# Editing a nanobody against a bacterial ATPase P

The target is bacterial ATPase P, possibly a single domain of it: MIQLNIPGNADAVIKNVVFDMNGTIAEDGIITDSVVQLLNELSKKVNIYVITSDTFGTASESVKDLIKCKLYIIKGKNSAEKKKDIVYKLGYSETVVIGNGHNDYAMFKQGFIGIGIMGVEGLSLKAALHCDIIIGKIEDAINLLLKPKRLIATLRY

The starting nanobody, numbered sequentially rather than by antibody convention, is: QVQLQESGGGLVQPGGSLRLSCSASGSSQELFIMGWYRQALGKQRELVANIWVDETGYYIDSVKGRFTISRDNAKNMVYLQMNSLKPEDTAVYFCNADDWDDDDFYYFDDYWGQGTQVTVSS

Here is the predicted structure of the unmutated complex.
């Protein structure tokens, strides 16, 4: 777990991190070696969950084979609501959520801290309105959690 | 396929206690997350408590200190001890489980019980 003592906020414990896959940790279906390495470092501290609608493909195989995490596969309609329900189920007050898409907006509203990734697919404006932090590179977002003094500096009053 | 059966609901006075039980059958391995949701009349279903296979628990704020979730992994049982019950705890309580393959590909596979009524009235 990651202990967060943010001046001006209640103390918090982060036990879970939820990543959307495409546009967040994967670019064009590829998860880079640097992202794999950082996620496995993070997995030593927290439970990592990755959400996808894609059961087959290069990114899904990388998650399964190379990353210590649990993979949530969302099928059918209402993807935003299903993402929110996953975050809710995991203990939303102990969960950081990371995504970029329009269908991430509901989980951003639900999670304790929302990190929006403004990468190659962009960051949906609706999703961005519910984020606490916007980061251009996924590696920098993961490092906010690995080096939590950076995260505390941004969120403190 | 996993089947969930709740028991232990009933009518109780404010300040009273109930213990809910849920048995899971049809899984060859321990369920990753088991827990309880509730739905009051005219409201959306809400999480009450979850418990992981390692027995780590999570509770919503309104029940912390009053409710205790526990599990018996050998029997695939989950329990909710409800103390200091209030009228606002009146709801149908549903058992929920999430079954994942722990060796390979993890996927969301939600199972729900039929529900058991808990009524707290003076």
């Amino acid at each position: 777990m990651i202990q967060l003592n943010i001046p001006g906020n209640a103390d918090a414990v982060i036990k879970n991190v939820v990543f959307d896959m495409n546009g967040t940790i994967a670019e064009d279906g590829i998860i880079t070696d640097s992202v794999v390495q950082l996620l496995n470092e993070l997995s030593k501290k927290v439970n990592i969950y990755v959400i996808t609608s894609d059961t087959f493909g290069t990114a899904s195989e990388s998650v399964k084979d190379l990353i210590k995490c649990k993979l949530y596969i969302i099928k059918g309609k209402n993807s935003a609501e299903k993402k929110k329900d996953i975050v809710y189920k995991l203990g939303y007050s102990e969960t950081v959520v990371i995504g970029n898409g329009h269908n991430d907006y509901a989980m951003f509203k639900q999670g304790f801290i929302g990190i929006g990734i403004m990468g190659v697919e962009g960051l949906s404006l609706k999703a961005a309105l519910h984020c606490d932090i916007i980061i251009g590179k996924i590696e920098d977002a993961i490092n906010l959690l690995l080096k939590p003094k950076r995260l505390i500096a941004t969120l403190r009053y | 396929q996993v089947q969930l059966q709740e028991s232990g609901g009933g009518l109780v006075q404010p300040g009273g206690s109930l213990r809910l039980s849920c048995s899971a059958s049809g899984s060859s391995q321990e369920l990753f997350i088991m827990g309880w949701y509730r739905q009051a009349l005219g409201k959306q279903r809400e999480l009450v408590a979850n418990i992981w296979v390692d027995e780590t628990g999570y509770y919503i704020d309104s029940v912390k200190g009053r409710f205790t979730i526990s599990r018996d992994n050998a029997k695939n049982m989950v329990y909710l001890q409800m103390n200091s019950l209030k009228p606002e705890d009146t709801a149908v309580y549903f058992c929920n489980a999430d079954d994942w393959d722990d060796d390979d590909f993890y996927y969301f596979d939600d199972y729900w019980g039929q529900g058991t009524q808990v009524t707290v009235s003076s």

All structures and binding outcomes here are computed predictions, and none has been measured.

## Design 1

The nanobody receives p.Phe32Tyr and p.Asn50Gln. In CDR1, Phe32 rests against target Tyr49 and Lys70; in CDR2, Asn50 hydrogen-bonds to the backbone of target Lys89. The pair is predicted to bind worse, with no reliable placement on the target. An added hydroxyl or a longer amide may upset a close fit.

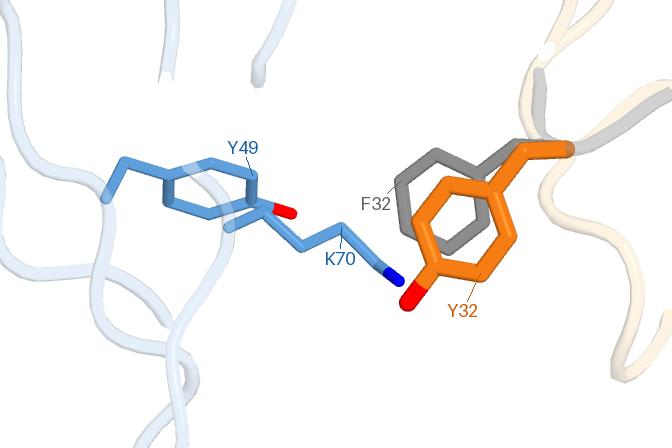
The p.Phe32Tyr edit on the earlier pose beside target Tyr49 and Lys70, with the old side chain gray, the new orange and target residues blue. Only one of the repeated predictions is pictured each time, with dashes for its possible hydrogen bonds; the text counts only contacts that most of the models share.

## Design 2

Here p.Tyr58Ile accompanies p.Phe105Trp. Tyr58 in CDR2 contacts target Gly91 and Glu94 and hydrogen-bonds to Ser93, while Phe105 in CDR3 meets target Lys64, Leu71 and Ile73. Predicted binding is greatly reduced, and the pose becomes uncertain. Isoleucine cannot make that hydrogen bond and tryptophan may be too bulky, but their effects cannot be separated.

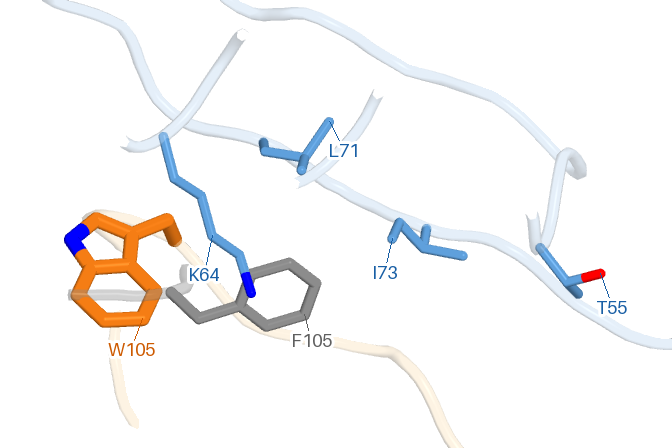
The p.Phe105Trp edit near target Lys64, Leu71 and Ile73.

## Design 3

This design combines p.Tyr58Asn, p.Phe105Pro, p.Tyr106Ser and p.Phe108Ile. Besides the two sites just described, it alters Tyr106, against target Lys70 and Leu71, and Phe108, against target Tyr72 and Ile86. It is predicted to bind far worse and finds no convincing pose. Removing four rings together, while constraining CDR3 with proline, may cost too much contact surface.

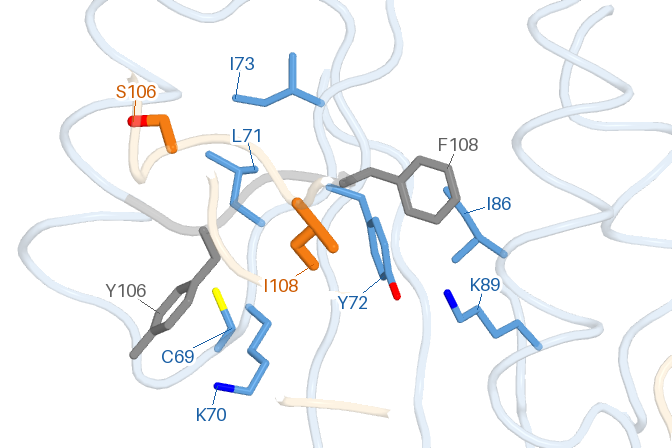
The p.Tyr106Ser and p.Phe108Ile edits on the earlier pose, near target Lys70, Leu71, Tyr72 and Ile86.

## Design 4

The edits are p.Trp52Phe, where CDR2 covers target Leu90, and p.Tyr107Ile, where CDR3 meets target Ile73. Together they are predicted to be beneficial, making this the best design so far. Phe52 keeps the Leu90 contact, Ile107 only grazes Ile73, and binder Phe108 leaves target Tyr72. The smaller side chains may let the loops settle better, though neither can be credited alone.

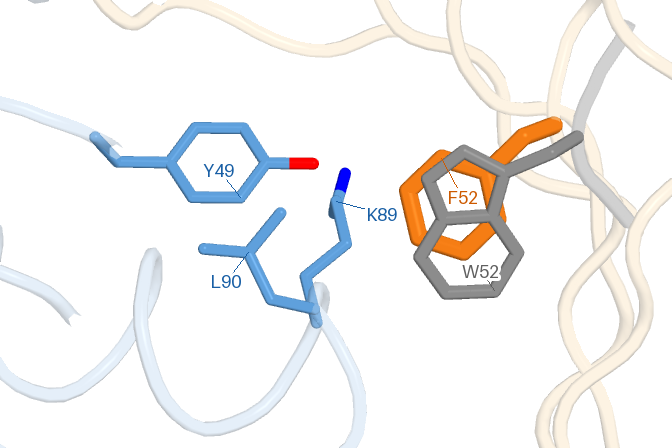
The p.Trp52Phe edit near target Tyr49, Lys89 and Leu90.

## Design 5

Onto design 4 go p.Ile33Trp, p.Phe52Met, p.Asp98Gln and p.Tyr106Ile. Ile33 and Asp98 touch target Lys89, the latter through a salt bridge, and Phe52 touches target Leu90. Tyr106 now lies against target Tyr72, with backbone hydrogen bonds to Leu71 and Ile73. The set is predicted to be highly damaging, leaving no dependable pose. Losing the charge pair while crowding Lys89 with tryptophan is one plausible cause.

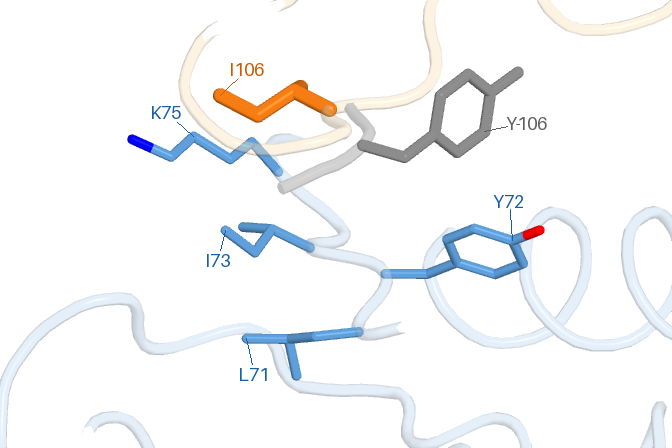
The p.Tyr106Ile edit near target Leu71, Tyr72 and Ile73.

## Design 6

Next come p.Tyr58Asp and p.Phe108Leu. Tyr58 still contacts target Gly91, Ser93 and Glu94; Phe108 lies against target Asp85 and Ile86 and shares a backbone hydrogen bond with Ile73. These edits are predicted to diminish binding sharply, and the placement is unresolved. A new carboxylate near target Glu94 could be repelled.

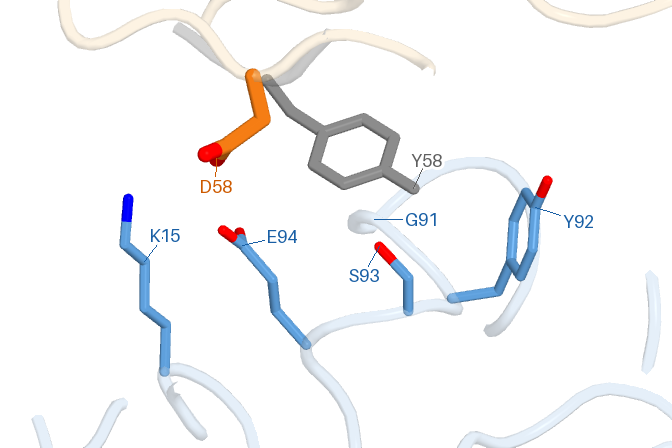
The p.Tyr58Asp edit on the earlier pose, near target Gly91, Ser93 and Glu94.

## Design 7

Within CDR3, p.Trp100Ile replaces a ring touching target Lys70, and p.Asp104Trp replaces a residue without a stable contact. Predicted binding is essentially unchanged, so design 4 stays. Ile100 loses its hold, but Trp104 reaches target Lys64 and Leu71. Binder Phe32 and Asp98 also engage target Tyr72, and binder Tyr106 meets target Lys70. Gains and losses may simply cancel.

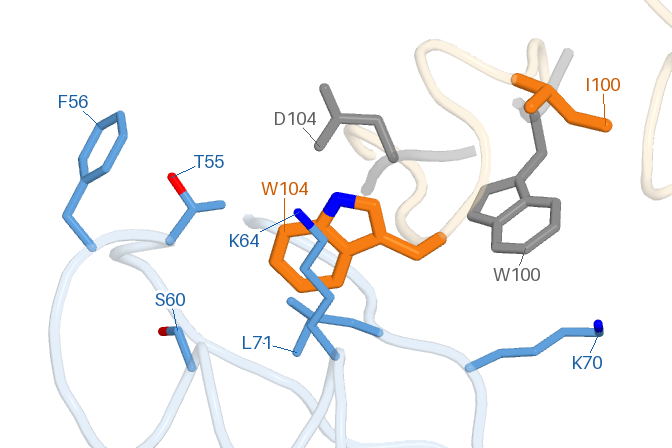
The p.Asp104Trp and p.Trp100Ile edits near target Lys64, Lys70 and Leu71.

## Design 8

In CDR2, p.Gly57Glu changes a residue that brushes target Lys15, while p.Tyr58Asp again removes the ring beside target Ser93 and Glu94. The combination is predicted to be strongly deleterious, with no trustworthy pose. Repulsion from Glu94 would fit both Asp58 designs, although neither tests that edit alone.

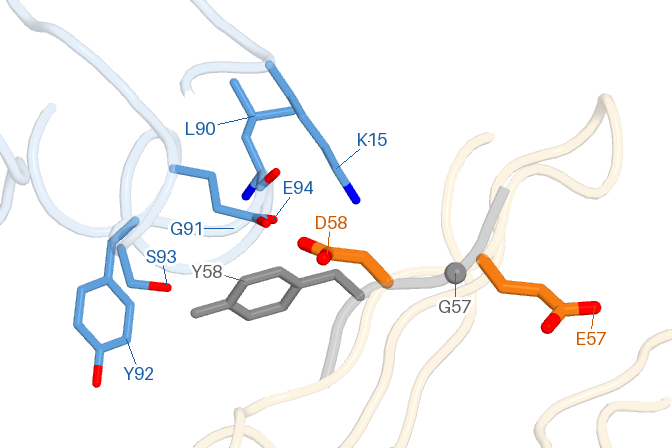
The p.Tyr58Asp and p.Gly57Glu edits near target Lys15, Ser93 and Glu94.

## Design 9

With p.Ile33Asn and p.Phe108Tyr, polar groups replace nonpolar contacts to target Lys89 and to target Asp85 and Ile86, respectively. This design is predicted to bind much worse and cannot be placed reliably. Asparagine may suit the hydrocarbon stem of Lys89 poorly, though the new hydroxyl could also contribute.

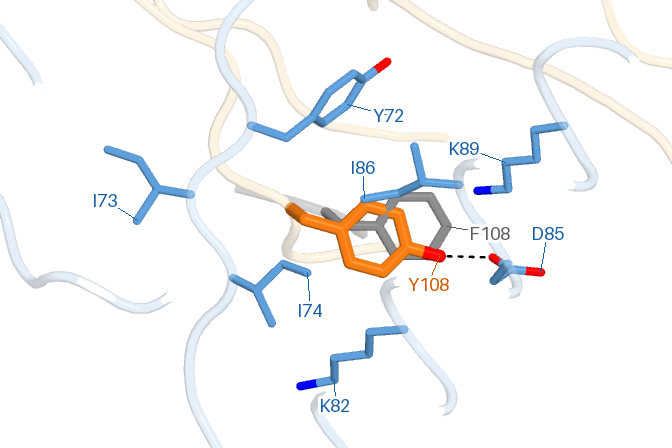
The p.Phe108Tyr edit near target Asp85, Ile86 and Lys89.

## Design 10

This design carries p.Phe32Pro, p.Phe52Trp, p.Tyr58Gly and p.Asp104Glu. Phe32 touches target Tyr49 and Lys70, Phe52 target Leu90, and Tyr58 the target loop around Ser93; Asp104 has no steady partner. Predicted binding is severely reduced, without a credible pose. The starting nanobody accommodated Trp52, so the rings lost at 32 and 58 are likelier causes.

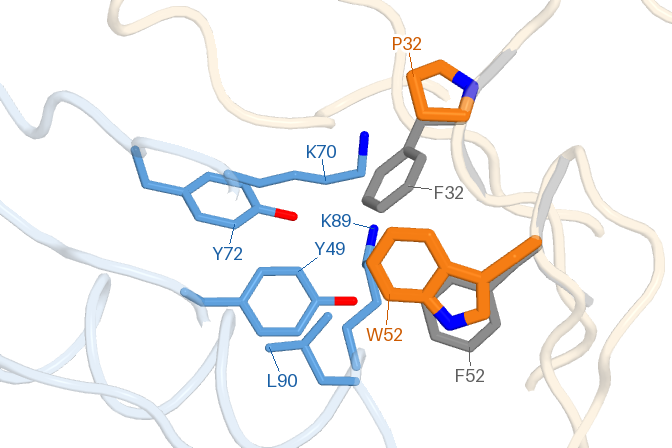
The p.Phe52Trp and p.Phe32Pro edits on the earlier pose, near target Tyr49, Lys70 and Leu90.

## Design 11

Two serines enter through p.Gly57Ser, at the edge of target Lys15, and p.Phe108Ser, against target Ile73, Asp85 and Ile86. They are predicted to be roughly neutral, and design 4 remains the best design so far. Ser57 still only skims Lys15, Ser108 disengages, and binder Tyr106 loses its contacts with target Leu71, Tyr72 and Ile73. The contacts do not explain why this costs so little.

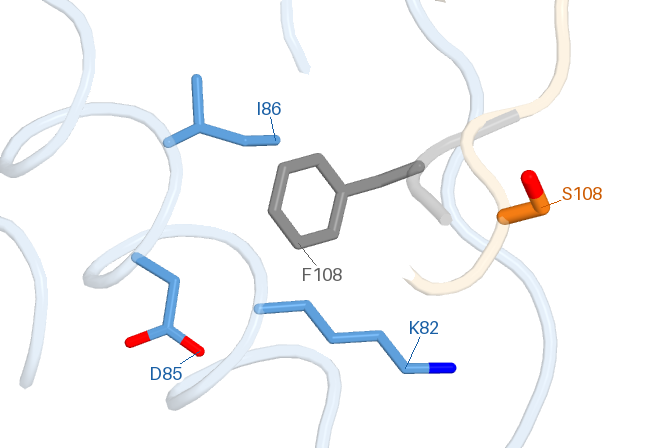
The p.Phe108Ser edit near target Lys82, Asp85 and Ile86.

## Design 12

The edits are p.Ile33Val, p.Asp98Gln, p.Asp102Asn and p.Phe108Leu. Ile33 and Asp98 engage target Lys89, Asp102 has no lasting contact, and Phe108 lies by target Asp85 and Ile86. They are predicted to be very damaging, and no clear pose emerges. As in design 5, glutamine cannot keep the Lys89 salt bridge, which may matter most.

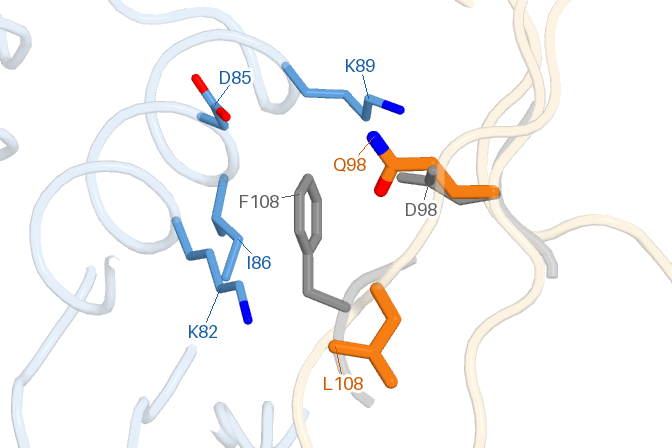
The p.Phe108Leu and p.Asp98Gln edits on the earlier pose, near target Asp85, Ile86 and Lys89.

## Design 13

Here p.Glu55Gly alters a CDR2 residue with no steady contact, and p.Tyr106Ser alters the one lying along target Leu71, Tyr72 and Ile73. The pair is predicted to boost binding and becomes the best design so far. Ser106 moves to target Lys75, while Gly55 stays unengaged. Binder Gly57 gains a backbone hydrogen bond to target Lys15, and binder Tyr58 and Trp100 settle against target Ser93 and Tyr49, respectively, though binder Phe108 leaves target Asp85. Extra flexibility or reduced bulk may allow this readjustment.

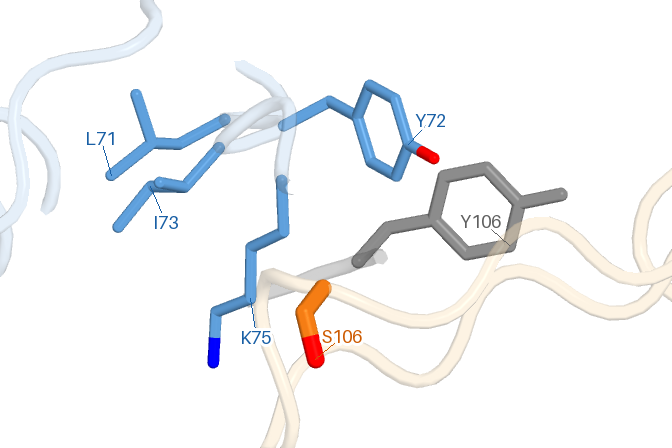
The p.Tyr106Ser edit near target Leu71, Tyr72, Ile73 and Lys75.

## Design 14

Design 13 receives p.Phe32Pro and p.Asn50Ile, at the contact with target Tyr49 and Lys70 and the hydrogen bond to the target's Lys89 backbone. The result is predicted to bind far worse, with its placement in doubt. Isoleucine's side chain cannot hydrogen-bond, and proline probably covers less surface than phenylalanine.

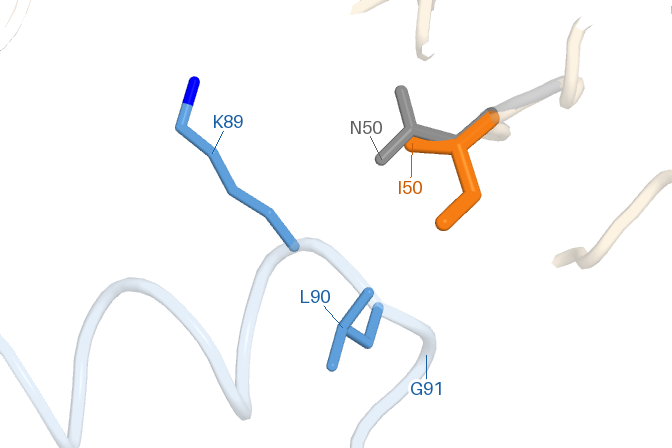
The p.Asn50Ile edit on the earlier pose, near target Lys89, Leu90 and Gly91.

## Design 15

This set comprises p.Asn50Ser, p.Thr56Tyr, p.Tyr58His and p.Trp100Met. Asn50 bonds to target Lys89, Thr56 grazes target Lys15, and Tyr58 contacts target Gly91, Ser93 and Glu94. Trp100 now spans target Tyr49, Lys70, Leu71, Tyr72 and Ile86, hydrogen-bonding to the Leu71 backbone. Predicted binding is greatly reduced, and no pose is reliable. Serine may be too short to replace Asn50, and methionine lacks tryptophan's broad face and donor.

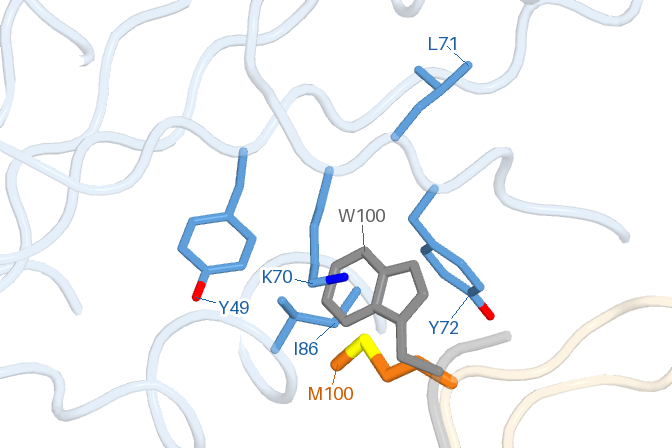
The p.Trp100Met edit on the earlier pose, near target Tyr49, Lys70, Leu71 and Tyr72.

## Design 16

In CDR3, p.Asp104Asn neutralizes an unengaged residue, and p.Phe108Val shrinks one touching target Tyr72, Ile86 and Lys89. The pair is predicted to be deleterious. Asn104 just reaches target Ile73, and Val108 makes no steady contact. Binder Tyr58 loosens from target Ser93, and binder Trp100 loses its bond to target Leu71. In this setting, little seems to replace the lost contacts.

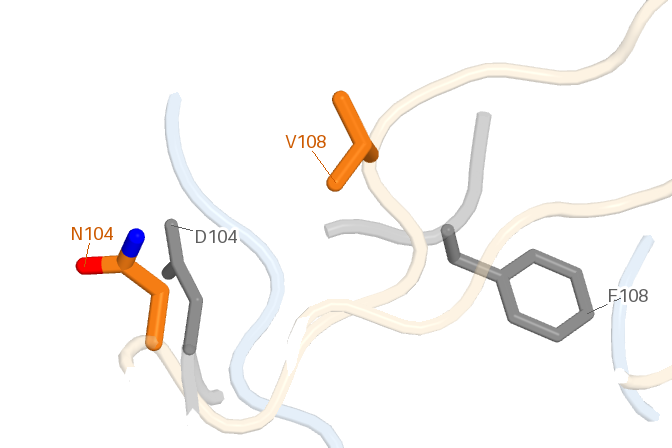
The p.Phe108Val and p.Asp104Asn edits, with the old binder laid onto the new pose and no target residue close enough to draw.

## Design 17

Again on design 13, p.Asp104Asn and p.Phe108Val, at the sites just described, are joined by p.Ile33Leu and p.Tyr58Asn. Ile33 lightly touches target Lys89 and Leu90, and Tyr58 holds the target loop around Ser93. This design is predicted to bind far better and becomes the best design so far.

The pose shifts. Leu33 rests on target Lys89, Asn104 forms a backbone hydrogen bond with target Ser60, Asn58 makes only glancing contacts, and Val108 remains free. Binder Ile60, Asp98 and Phe105 gain target Tyr88, Tyr72 and Val63, respectively. Binder Leu47 and Gly57 lose backbone hydrogen bonds, and Asp98 keeps its salt bridge with less packing. Comparison with design 16 points to Leu33, Asn58 or both, perhaps because they permit the new seating. Asn58 also appeared in design 3, so context probably matters.

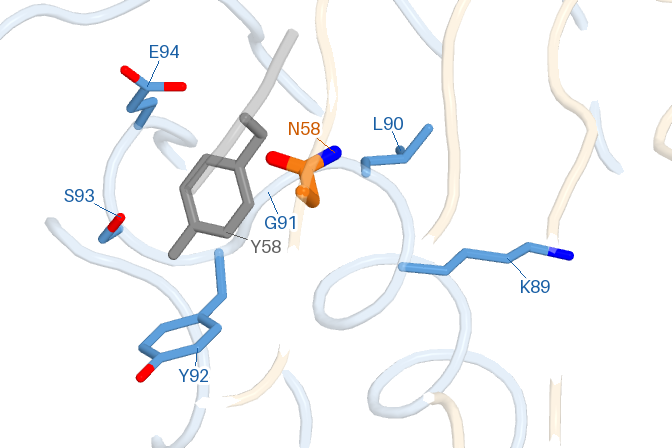
The p.Tyr58Asn edit near target Lys89, Leu90, Gly91 and Ser93.

## Design 18

Onto design 17 go p.Phe32Met, p.Asn50Val, p.Asp98Ser and p.Asp103Ala. Phe32 contacts target Tyr49 and Lys70, Asn50 bonds to the target's Lys89 backbone, Asp98 links target Tyr72 and Lys89, and Asp103 brushes target Lys64. The edits are predicted to diminish binding drastically, leaving the pose undetermined. Losing both polar links to Lys89 is a plausible reason.

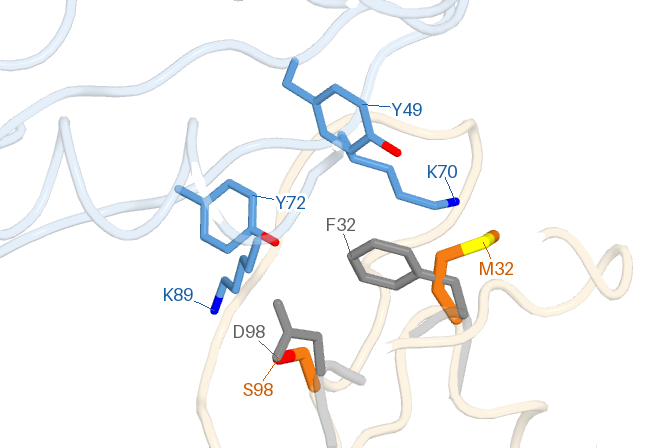
The p.Phe32Met and p.Asp98Ser edits on the earlier pose, near target Tyr49, Lys70, Tyr72 and Lys89.

## What the target wants

The best overall is design 17, confidently placed and predicted to bind far better than the start: QVQLQESGGGLVQPGGSLRLSCSASGSSQELFLMGWYRQALGKQRELVANIFVDGTGNYIDSVKGRFTISRDNAKNMVYLQMNSLKPEDTAVYFCNADDWDDDNFSIVDDYWGQGTQVTVSS

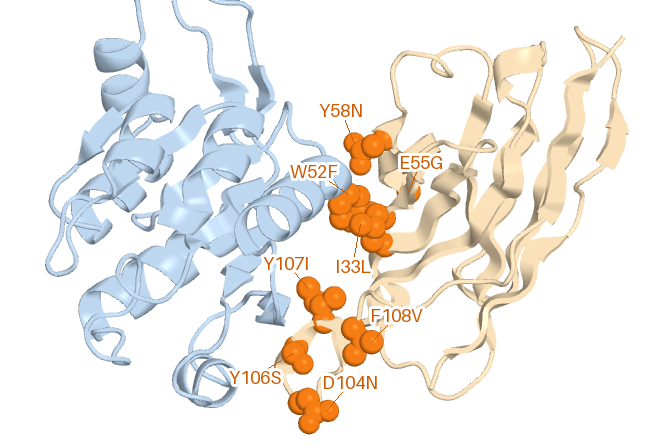
The whole complex, with the target pale blue, the binder pale orange and side chains that differ from the start as orange spheres.

The predictions favor surrounding target Lys89 with complementary chemistry: carboxylates from binder Asp98 and Asp109, nonpolar contact from Leu33, and Asn50's amide at its backbone. The neighboring target Tyr88 and Leu90 suit hydrophobic partners, supplied by binder Leu47, Ile60 and Phe52.

Along the target strand from Lys70 to Ile73, the favored arrangement uses binder Phe32 and Trp100 as aromatic surfaces, Glu30 as a charge partner for Lys70, and Ile107 for packing and backbone pairing with Leu71. Binder Phe105 covers target Ser60, Val63 and Lys64. Smaller side chains can serve at binder positions 58, 106 and 108, but only in suitable combinations.

The predictions argue against replacing binder Phe32, Asn50 or Asp98, and against placing aspartate at 58, near target Glu94. Every design doing so is predicted to bind worse, although each also carries other edits.